Side-chain swaps in a minibinder against BTBD19

The target was human BTB/POZ domain-containing protein 19 (BTBD19).

Target sequence: MEPLGLVVHGKAEPFSAALRSLVNNPRYSDVCFVVGQERQEVFAHRCLLACRCNFFQRLLGTEPGPGVPSPVVLSTVPTEAFLAVLEFLYTNSVKLYRHSVLEVLTAAVEYGLEELRELCLQFVVKVLDVDLVCEALQVAVTFGLGQLQERCVAFIEAHSQEALRTRGFLELSAAALLPLLRSDKLCVDEAELVRAARSWARVGAAVLERPVAEVAAPVVKELRLALLAPAELSALEEQNRQEPLIPVEQIVEAWKCHALRRGDEARGAPCRRRRGTLPREHHRFLDLSFK

Starting binder sequence: TKIWFIRIWAFKHSPEMIIAFAWEMAREYAEEGLEISIRIYGGSPDMLREILEALKELLEKAGLKVEVEIKDGTIYIEARE

Modelled complex:
Amino acid sequence: MEPLGLVVHGKAEPFSAALRSLVNNPRYSDVCFVVGQERQEVFAHRCLLACRCNFFQRLLGTEPGPGVPSPVVLSTVPTEAFLAVLEFLYTNSVKLYRHSVLEVLTAAVEYGLEELRELCLQFVVKVLDVDLVCEALQVAVTFGLGQLQERCVAFIEAHSQEALRTRGFLELSAAALLPLLRSDKLCVDEAELVRAARSWARVGAAVLERPVAEVAAPVVKELRLALLAPAELSALEEQNRQEPLIPVEQIVEAWKCHALRRGDEARGAPCRRRRGTLPREHHRFLDLSFK
Amino acid sequence: TKIWFIRIWAFKHSPEMIIAFAWEMAREYAEEGLEISIRIYGGSPDMLREILEALKELLEKAGLKVEVEIKDGTIYIEARE
Repeated sequence: MEPLGLVVHGKAEPFSAALRSLVNNPRYSDVCFVVGQERQEVFAHRCLLACRCNFFQRLLGTEPGPGVPSPVVLSTVPTEAFLAVLEFLYTNSVKLYRHSVLEVLTAAVEYGLEELRELCLQFVVKVLDVDLVCEALQVAVTFGLGQLQERCVAFIEAHSQEALRTRGFLELSAAALLPLLRSDKLCVDEAELVRAARSWARVGAAVLERPVAEVAAPVVKELRLALLAPAELSALEEQNRQEPLIPVEQIVEAWKCHALRRGDEARGAPCRRRRGTLPREHHRFLDLSFK
Repeated sequence: TKIWFIRIWAFKHSPEMIIAFAWEMAREYAEEGLEISIRIYGGSPDMLREILEALKELLEKAGLKVEVEIKDGTIYIEARE
């Protein structure tokens, strides 16, 4: 019979506090990062980074090179987010804040820190609100975070009008906007959605230095123009002459739908009302699937 | 050897601005013998292709060894020596 050993544990808080005191502490440090736009110096300890993170293990190697080591520059991560990463690596815990969690999440993805990534995802979901949701959706789409993407889309579906008026909405990539425009569950009238898409495309045109129509091209087919009243469609056509947004062919398709009184269900998404919206008088021919 | 991680959000800048910025960063640090890593996130496939081709050509003409790939809508550029 082998003798039984017993694992015993000291108090976790004093141990964690000791390691936390080394975060950004030049004492015993053997690496310096230059972080963010501020180019702030952040001191760190190779052994803690390398043993806790394969990304840093590869970045730093096992020994410093000969001579005076040059700083490691991390130009685009904010200092606050990088310090949060270090705190997690040193202590296996970190305080997360709404204002910085998306940057910590981004760093966790980039550095391959799966546990920190999951902790950040849980926190984002807990603090999700109208003013955060579009930025969170953008991060989710950029890094393929399917669960977060689904939660953001569901949140926007429940708060459609408010979400579409945020700065975060205007700053979405086309790829992040597509899941929203494809949703049957949006609680926004199609005329308002067309206006939101134009505002989005104008901001994108200024940022990308491209025509509005070019910016809008990846997403405009998801707009359901047959749902517009004839007067709204006529106004859109006039606006489109002054500032092209939507290909003429798509507008023609909507007029054909009204003129031929075809609301066949087989025509797919362009005719189907968003389930969060109230029916309007001109939708009657679109909802003729009854018997 | 130093590694610069330059993160660029493609949907926040014109292709011309991205190309110019990445080129200036690569040239400046290549003159100092530094390695550069650039990650360009989130752009349309056509936009990313335009950026990729332009940067690869410029970096190679400057004498930099360039490894470039696209994964999941992200351009990874590793310029060495």

All structures and effects on binding described here were computed, and none has been tested by experiment.

1. With the starting binder as the reference, the first mutant changed tryptophan 4 to phenylalanine and proline 15 to glutamate. The modelled interaction got weaker. Phe4 still lay against target Val73, but Glu15 gave up the proline's contact with target Arg210, and binder Arg7 and Ser14 lost backbone hydrogen bonds to the target. Neither swap could be blamed individually.

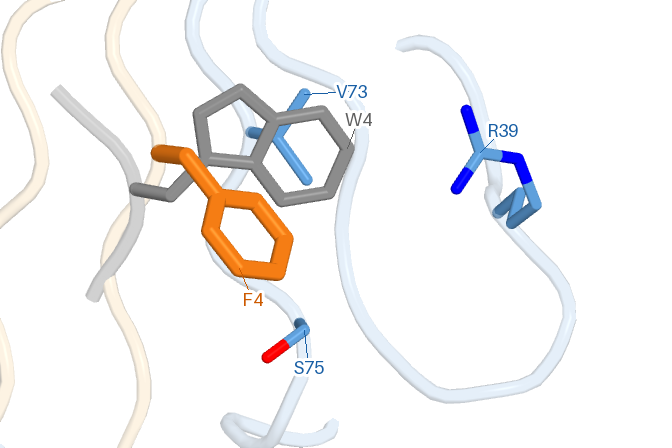
Tryptophan 4 to phenylalanine near target Arg39, Val73 and Ser75, with the old side chain gray, the new one orange and target residues blue. These views use one predicted model apiece and draw its polar contacts as dashes; the description keeps to bonds found in a majority of the models.

2. Histidine 13 to tyrosine, proline 15 to methionine and tyrosine 29 to glutamate together produced a large predicted loss. In the reference, His13 had grazed target Val207 and Leu208, Pro15 had rested on target Arg210, and Tyr29 had brushed target Arg39. The mutant could not be placed reliably, so the cause remained unclear.

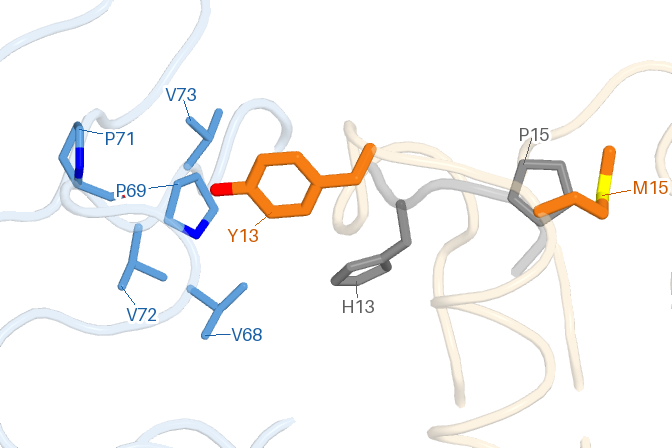
Histidine 13 to tyrosine and proline 15 to methionine, with the reference overlaid on the mutant near target Val68, Pro69 and Pro71 to Val73.

3. Swapping tryptophan 4 to isoleucine and isoleucine 6 to asparagine left the modelled interface about as good as before. In the binder's first strand, the smaller Ile4 scarcely reached target Val73, while Asn6 turned a glancing contact with target Ser75 into a hydrogen bond. The polar gain may have offset the reduced packing.

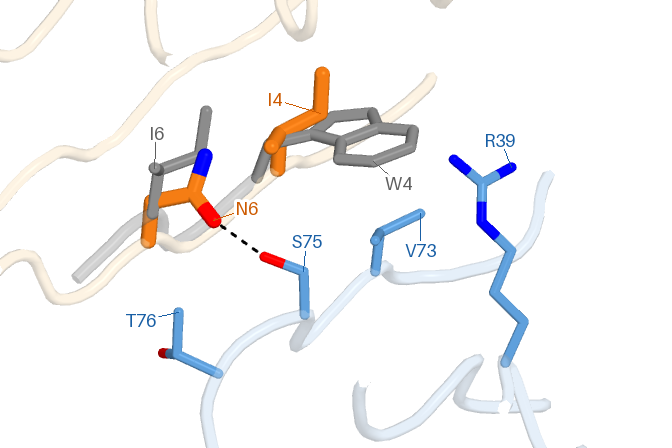
Tryptophan 4 to isoleucine and isoleucine 6 to asparagine beside target Val73, Ser75 and Thr76.

4. This mutant combined threonine 1 to serine, phenylalanine 11 to tryptophan and methionine 17 to arginine. The modelled interface improved, and the mutant became the reference. Trp11, in a loop, kept the contacts with target Gln138 and Ser173, reached Thr142 and hydrogen-bonded to the Glu171 backbone, which a phenylalanine ring cannot do. Arg17, in the first helix, formed a salt bridge with target Glu209, which methionine had only skimmed. Ser1 made little contact. Trp11 and Arg17 plausibly outweighed the backbone hydrogen bonds lost at binder Arg7 and Ser14, although their contributions were not separated.

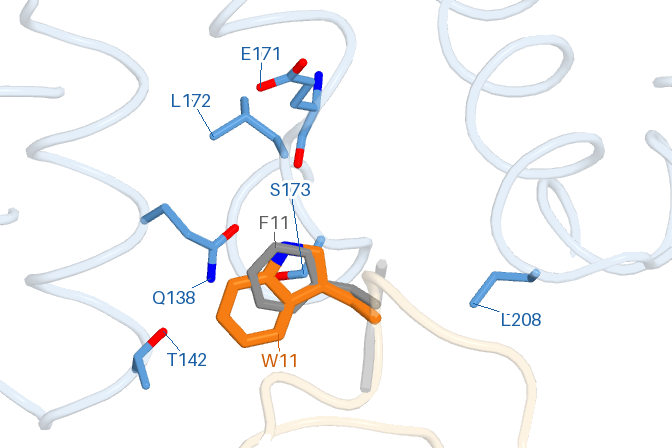
Phenylalanine 11 to tryptophan among target Gln138, Thr142, Glu171 and Ser173.

5. For proline 15 to glutamate alone, the predicted effect was neutral. Position 15 again lost target Arg210, as did binder Glu16, but binder Phe5 and Arg7 gained backbone hydrogen bonds to target Thr76, perhaps in compensation. Despite its complementary charge, Glu15 formed no lasting salt bridge.

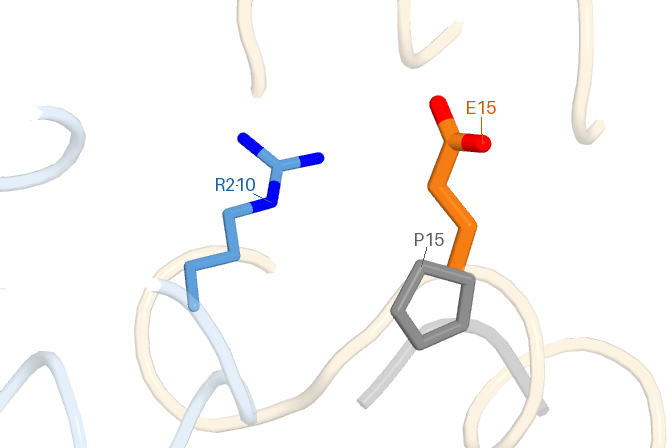
Proline 15 to glutamate near target Arg210.

6. When tryptophan 11 was changed to methionine, the modelled interaction became much weaker. The indole had lain against target Gln138, Thr142 and Ser173, and without it no dependable binding arrangement emerged. Since phenylalanine had also supported an interface, this site probably suited a broad aromatic ring better than a flexible chain.

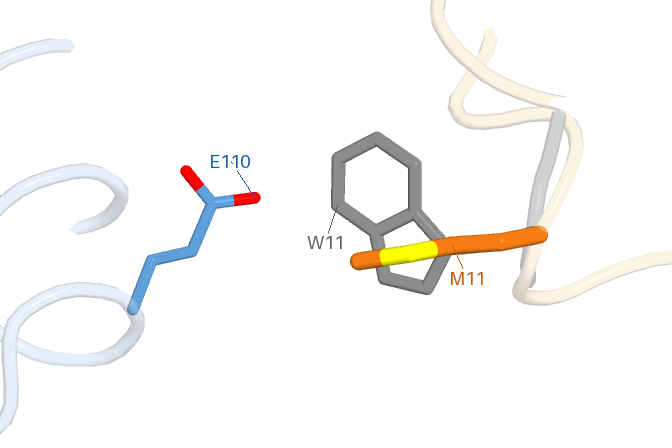
Tryptophan 11 to methionine, with the reference superimposed on the mutant near target Glu110.

7. Arginine 17 to methionine was paired with tyrosine 41 to tryptophan, and the modelled interface deteriorated sharply. The mutant's position on the target was uncertain. Arg17 had paired with target Glu209, while Tyr41, in the second strand, had hydrogen-bonded to target Glu110 and leaned on Thr142 and Phe143. The starting binder had accommodated Met17, so suspicion fell on the bulkier Trp41, which lacks the hydroxyl, though that swap was not tested alone.

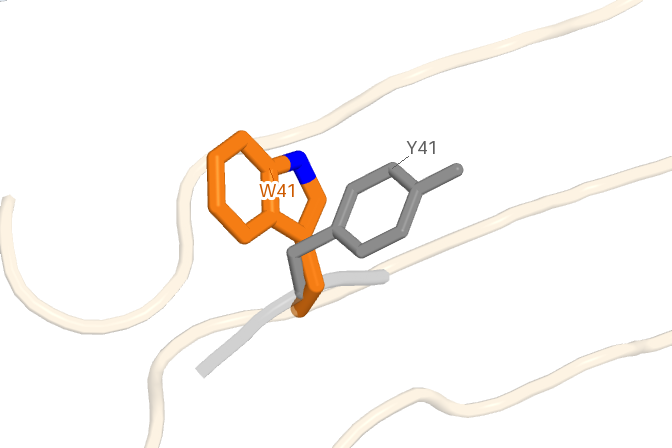
Tyrosine 41 to tryptophan, with the reference overlaid on the mutant.

8. Serine 1 to threonine, arginine 17 to methionine and arginine 39 to glutamine had a strongly negative predicted effect. No trustworthy complex was obtained. The first two swaps restored starting residues and removed the charge that had paired with target Glu209. Binder Arg39 had made no persistent target contact, so the contacts did not fully explain the size of the loss.

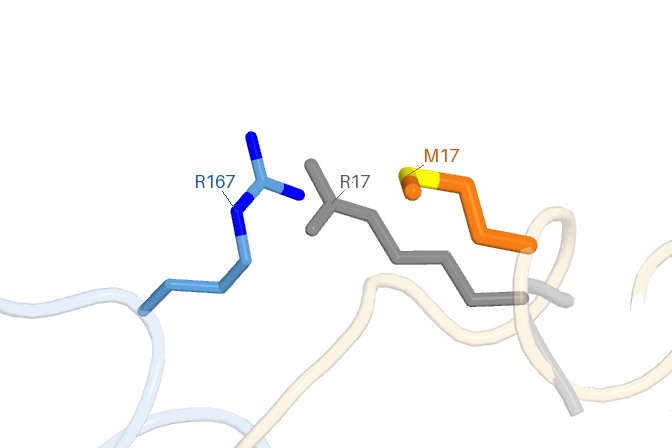
Arginine 17 to methionine, with the reference superimposed on the mutant near target Arg167.

9. Changing serine 37 to phenylalanine gave a predicted gain and was carried into the reference. The small serine in the second strand had held no stable contact, whereas Phe37 reached target Leu59. Covering this hydrophobic helix residue with a nonpolar ring was the likely benefit.

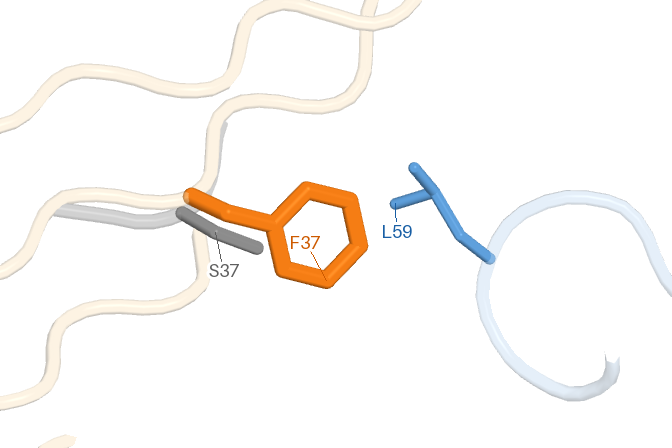
Serine 37 to phenylalanine beside target Leu59.

10. With serine 1 to asparagine, the modelled interaction stayed much the same. Ser1 had only brushed target Ser70, and Asn1 found no regular partner, suggesting that the binder's terminal side chain contributed little.

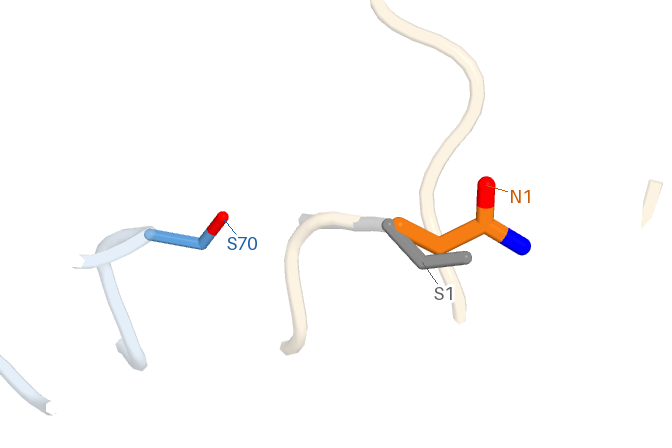
Serine 1 to asparagine near target Ser70.

11. The swap of leucine 34 to histidine made no appreciable predicted difference. Neither side chain at this loop position engaged the target consistently, and the loss of the hydrogen bond between binder Tyr29 and target Arg39 carried no evident cost.

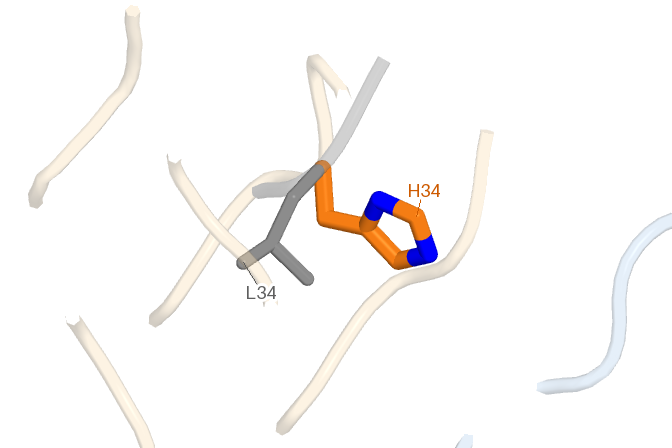
Leucine 34 to histidine in the binder.

12. The swap of leucine 34 to tyrosine made the modelled interaction much stronger, and this mutant became the reference. Unlike leucine, Tyr34 settled against Pro71 and Val73 on a target strand. Binder Ile3 also gained a backbone hydrogen bond with target Pro71, and binder Trp4 and Ile6 engaged target Ser75. The long aromatic side chain may have spanned a gap that leucine and histidine could not, steadying the paired strands.

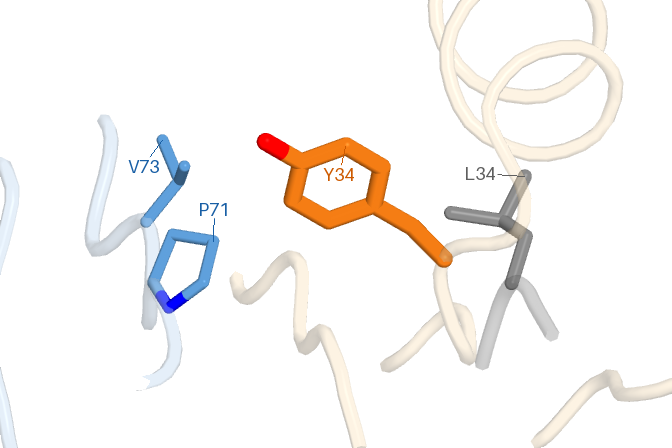
Leucine 34 to tyrosine beside target Pro71 and Val73.

13. Tryptophan 9 to isoleucine brought a predicted loss. From the first strand, Trp9 had covered target Thr106, Thr142 and Phe143, but Ile9 held none of them, and binder Tyr41 also lost its contact with Thr142. Hydrophobic character was apparently insufficient without the ring's reach.

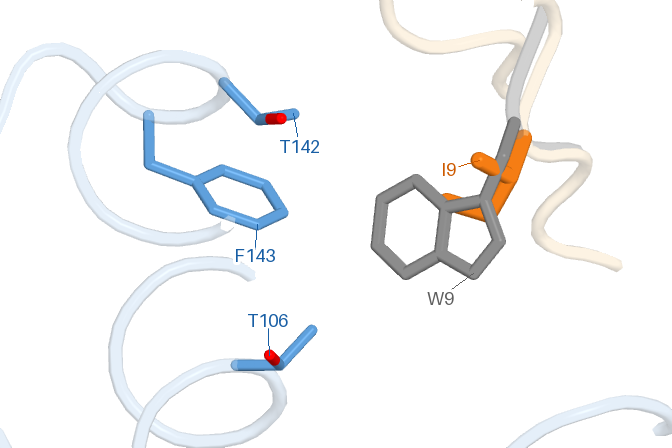
Tryptophan 9 to isoleucine near target Thr106, Thr142 and Phe143.

14. Lysine 2 to methionine, tryptophan 4 to histidine and isoleucine 6 to glutamine left predicted binding essentially unchanged. Met2 kept the contact with target Pro71, and His4 preserved both the packing on target Val73 and the hydrogen bond to Ser75, although Gln6 met Ser75 only lightly. The new side chains seemed to do enough of the same work.

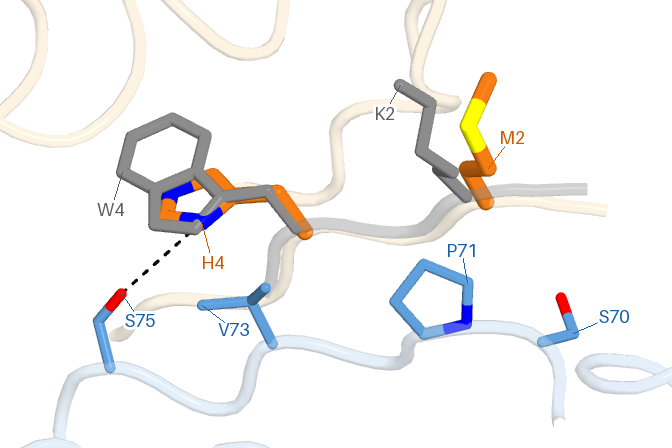
Lysine 2 to methionine and tryptophan 4 to histidine along target Ser70, Pro71, Val73 and Ser75.

The best design overall was mutant 12, a large predicted gain over the start. It carried threonine 1 to serine, phenylalanine 11 to tryptophan, methionine 17 to arginine, leucine 34 to tyrosine and serine 37 to phenylalanine.

Final binder sequence: SKIWFIRIWAWKHSPERIIAFAWEMAREYAEEGYEIFIRIYGGSPDMLREILEALKELLEKAGLKVEVEIKDGTIYIEARE

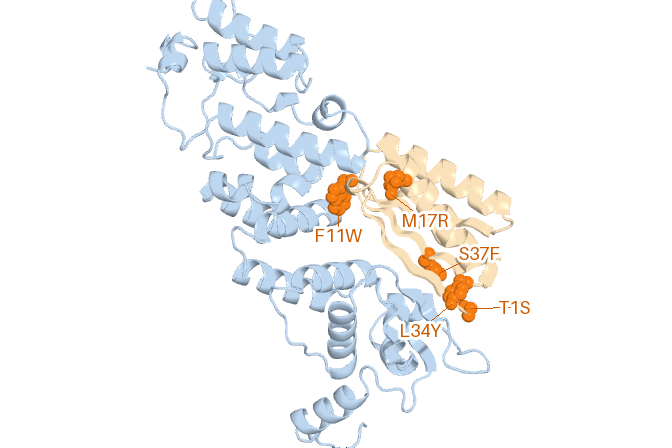
The final complex, with the target pale blue, the binder pale orange and side chains that differ from the start as orange spheres.

For this target, the predictions favored a binder strand whose backbone paired, through Ile3 and Phe5, with target Pro71, Val73 and Ser75. Around it they favored aromatic side chains: Tyr34 on target Pro71 and Val73, Phe37 on target Leu59, and Trp9, Trp11 and probably Tyr41 around target Thr142. The preferred design also matched charges, with binder Arg7 facing target Glu103 and Glu110, binder Glu16 facing target Arg210, and binder Arg17 facing target Glu209.

Binder positions 1, 2 and 6 appeared tolerant, while swaps at 4 and 15 were neutral in some mutants and unfavorable in others. The models argued against giving up the rings at 9 and 11 and, less certainly because those swaps came in combination, against replacing binder Arg17, Arg39 or Tyr41.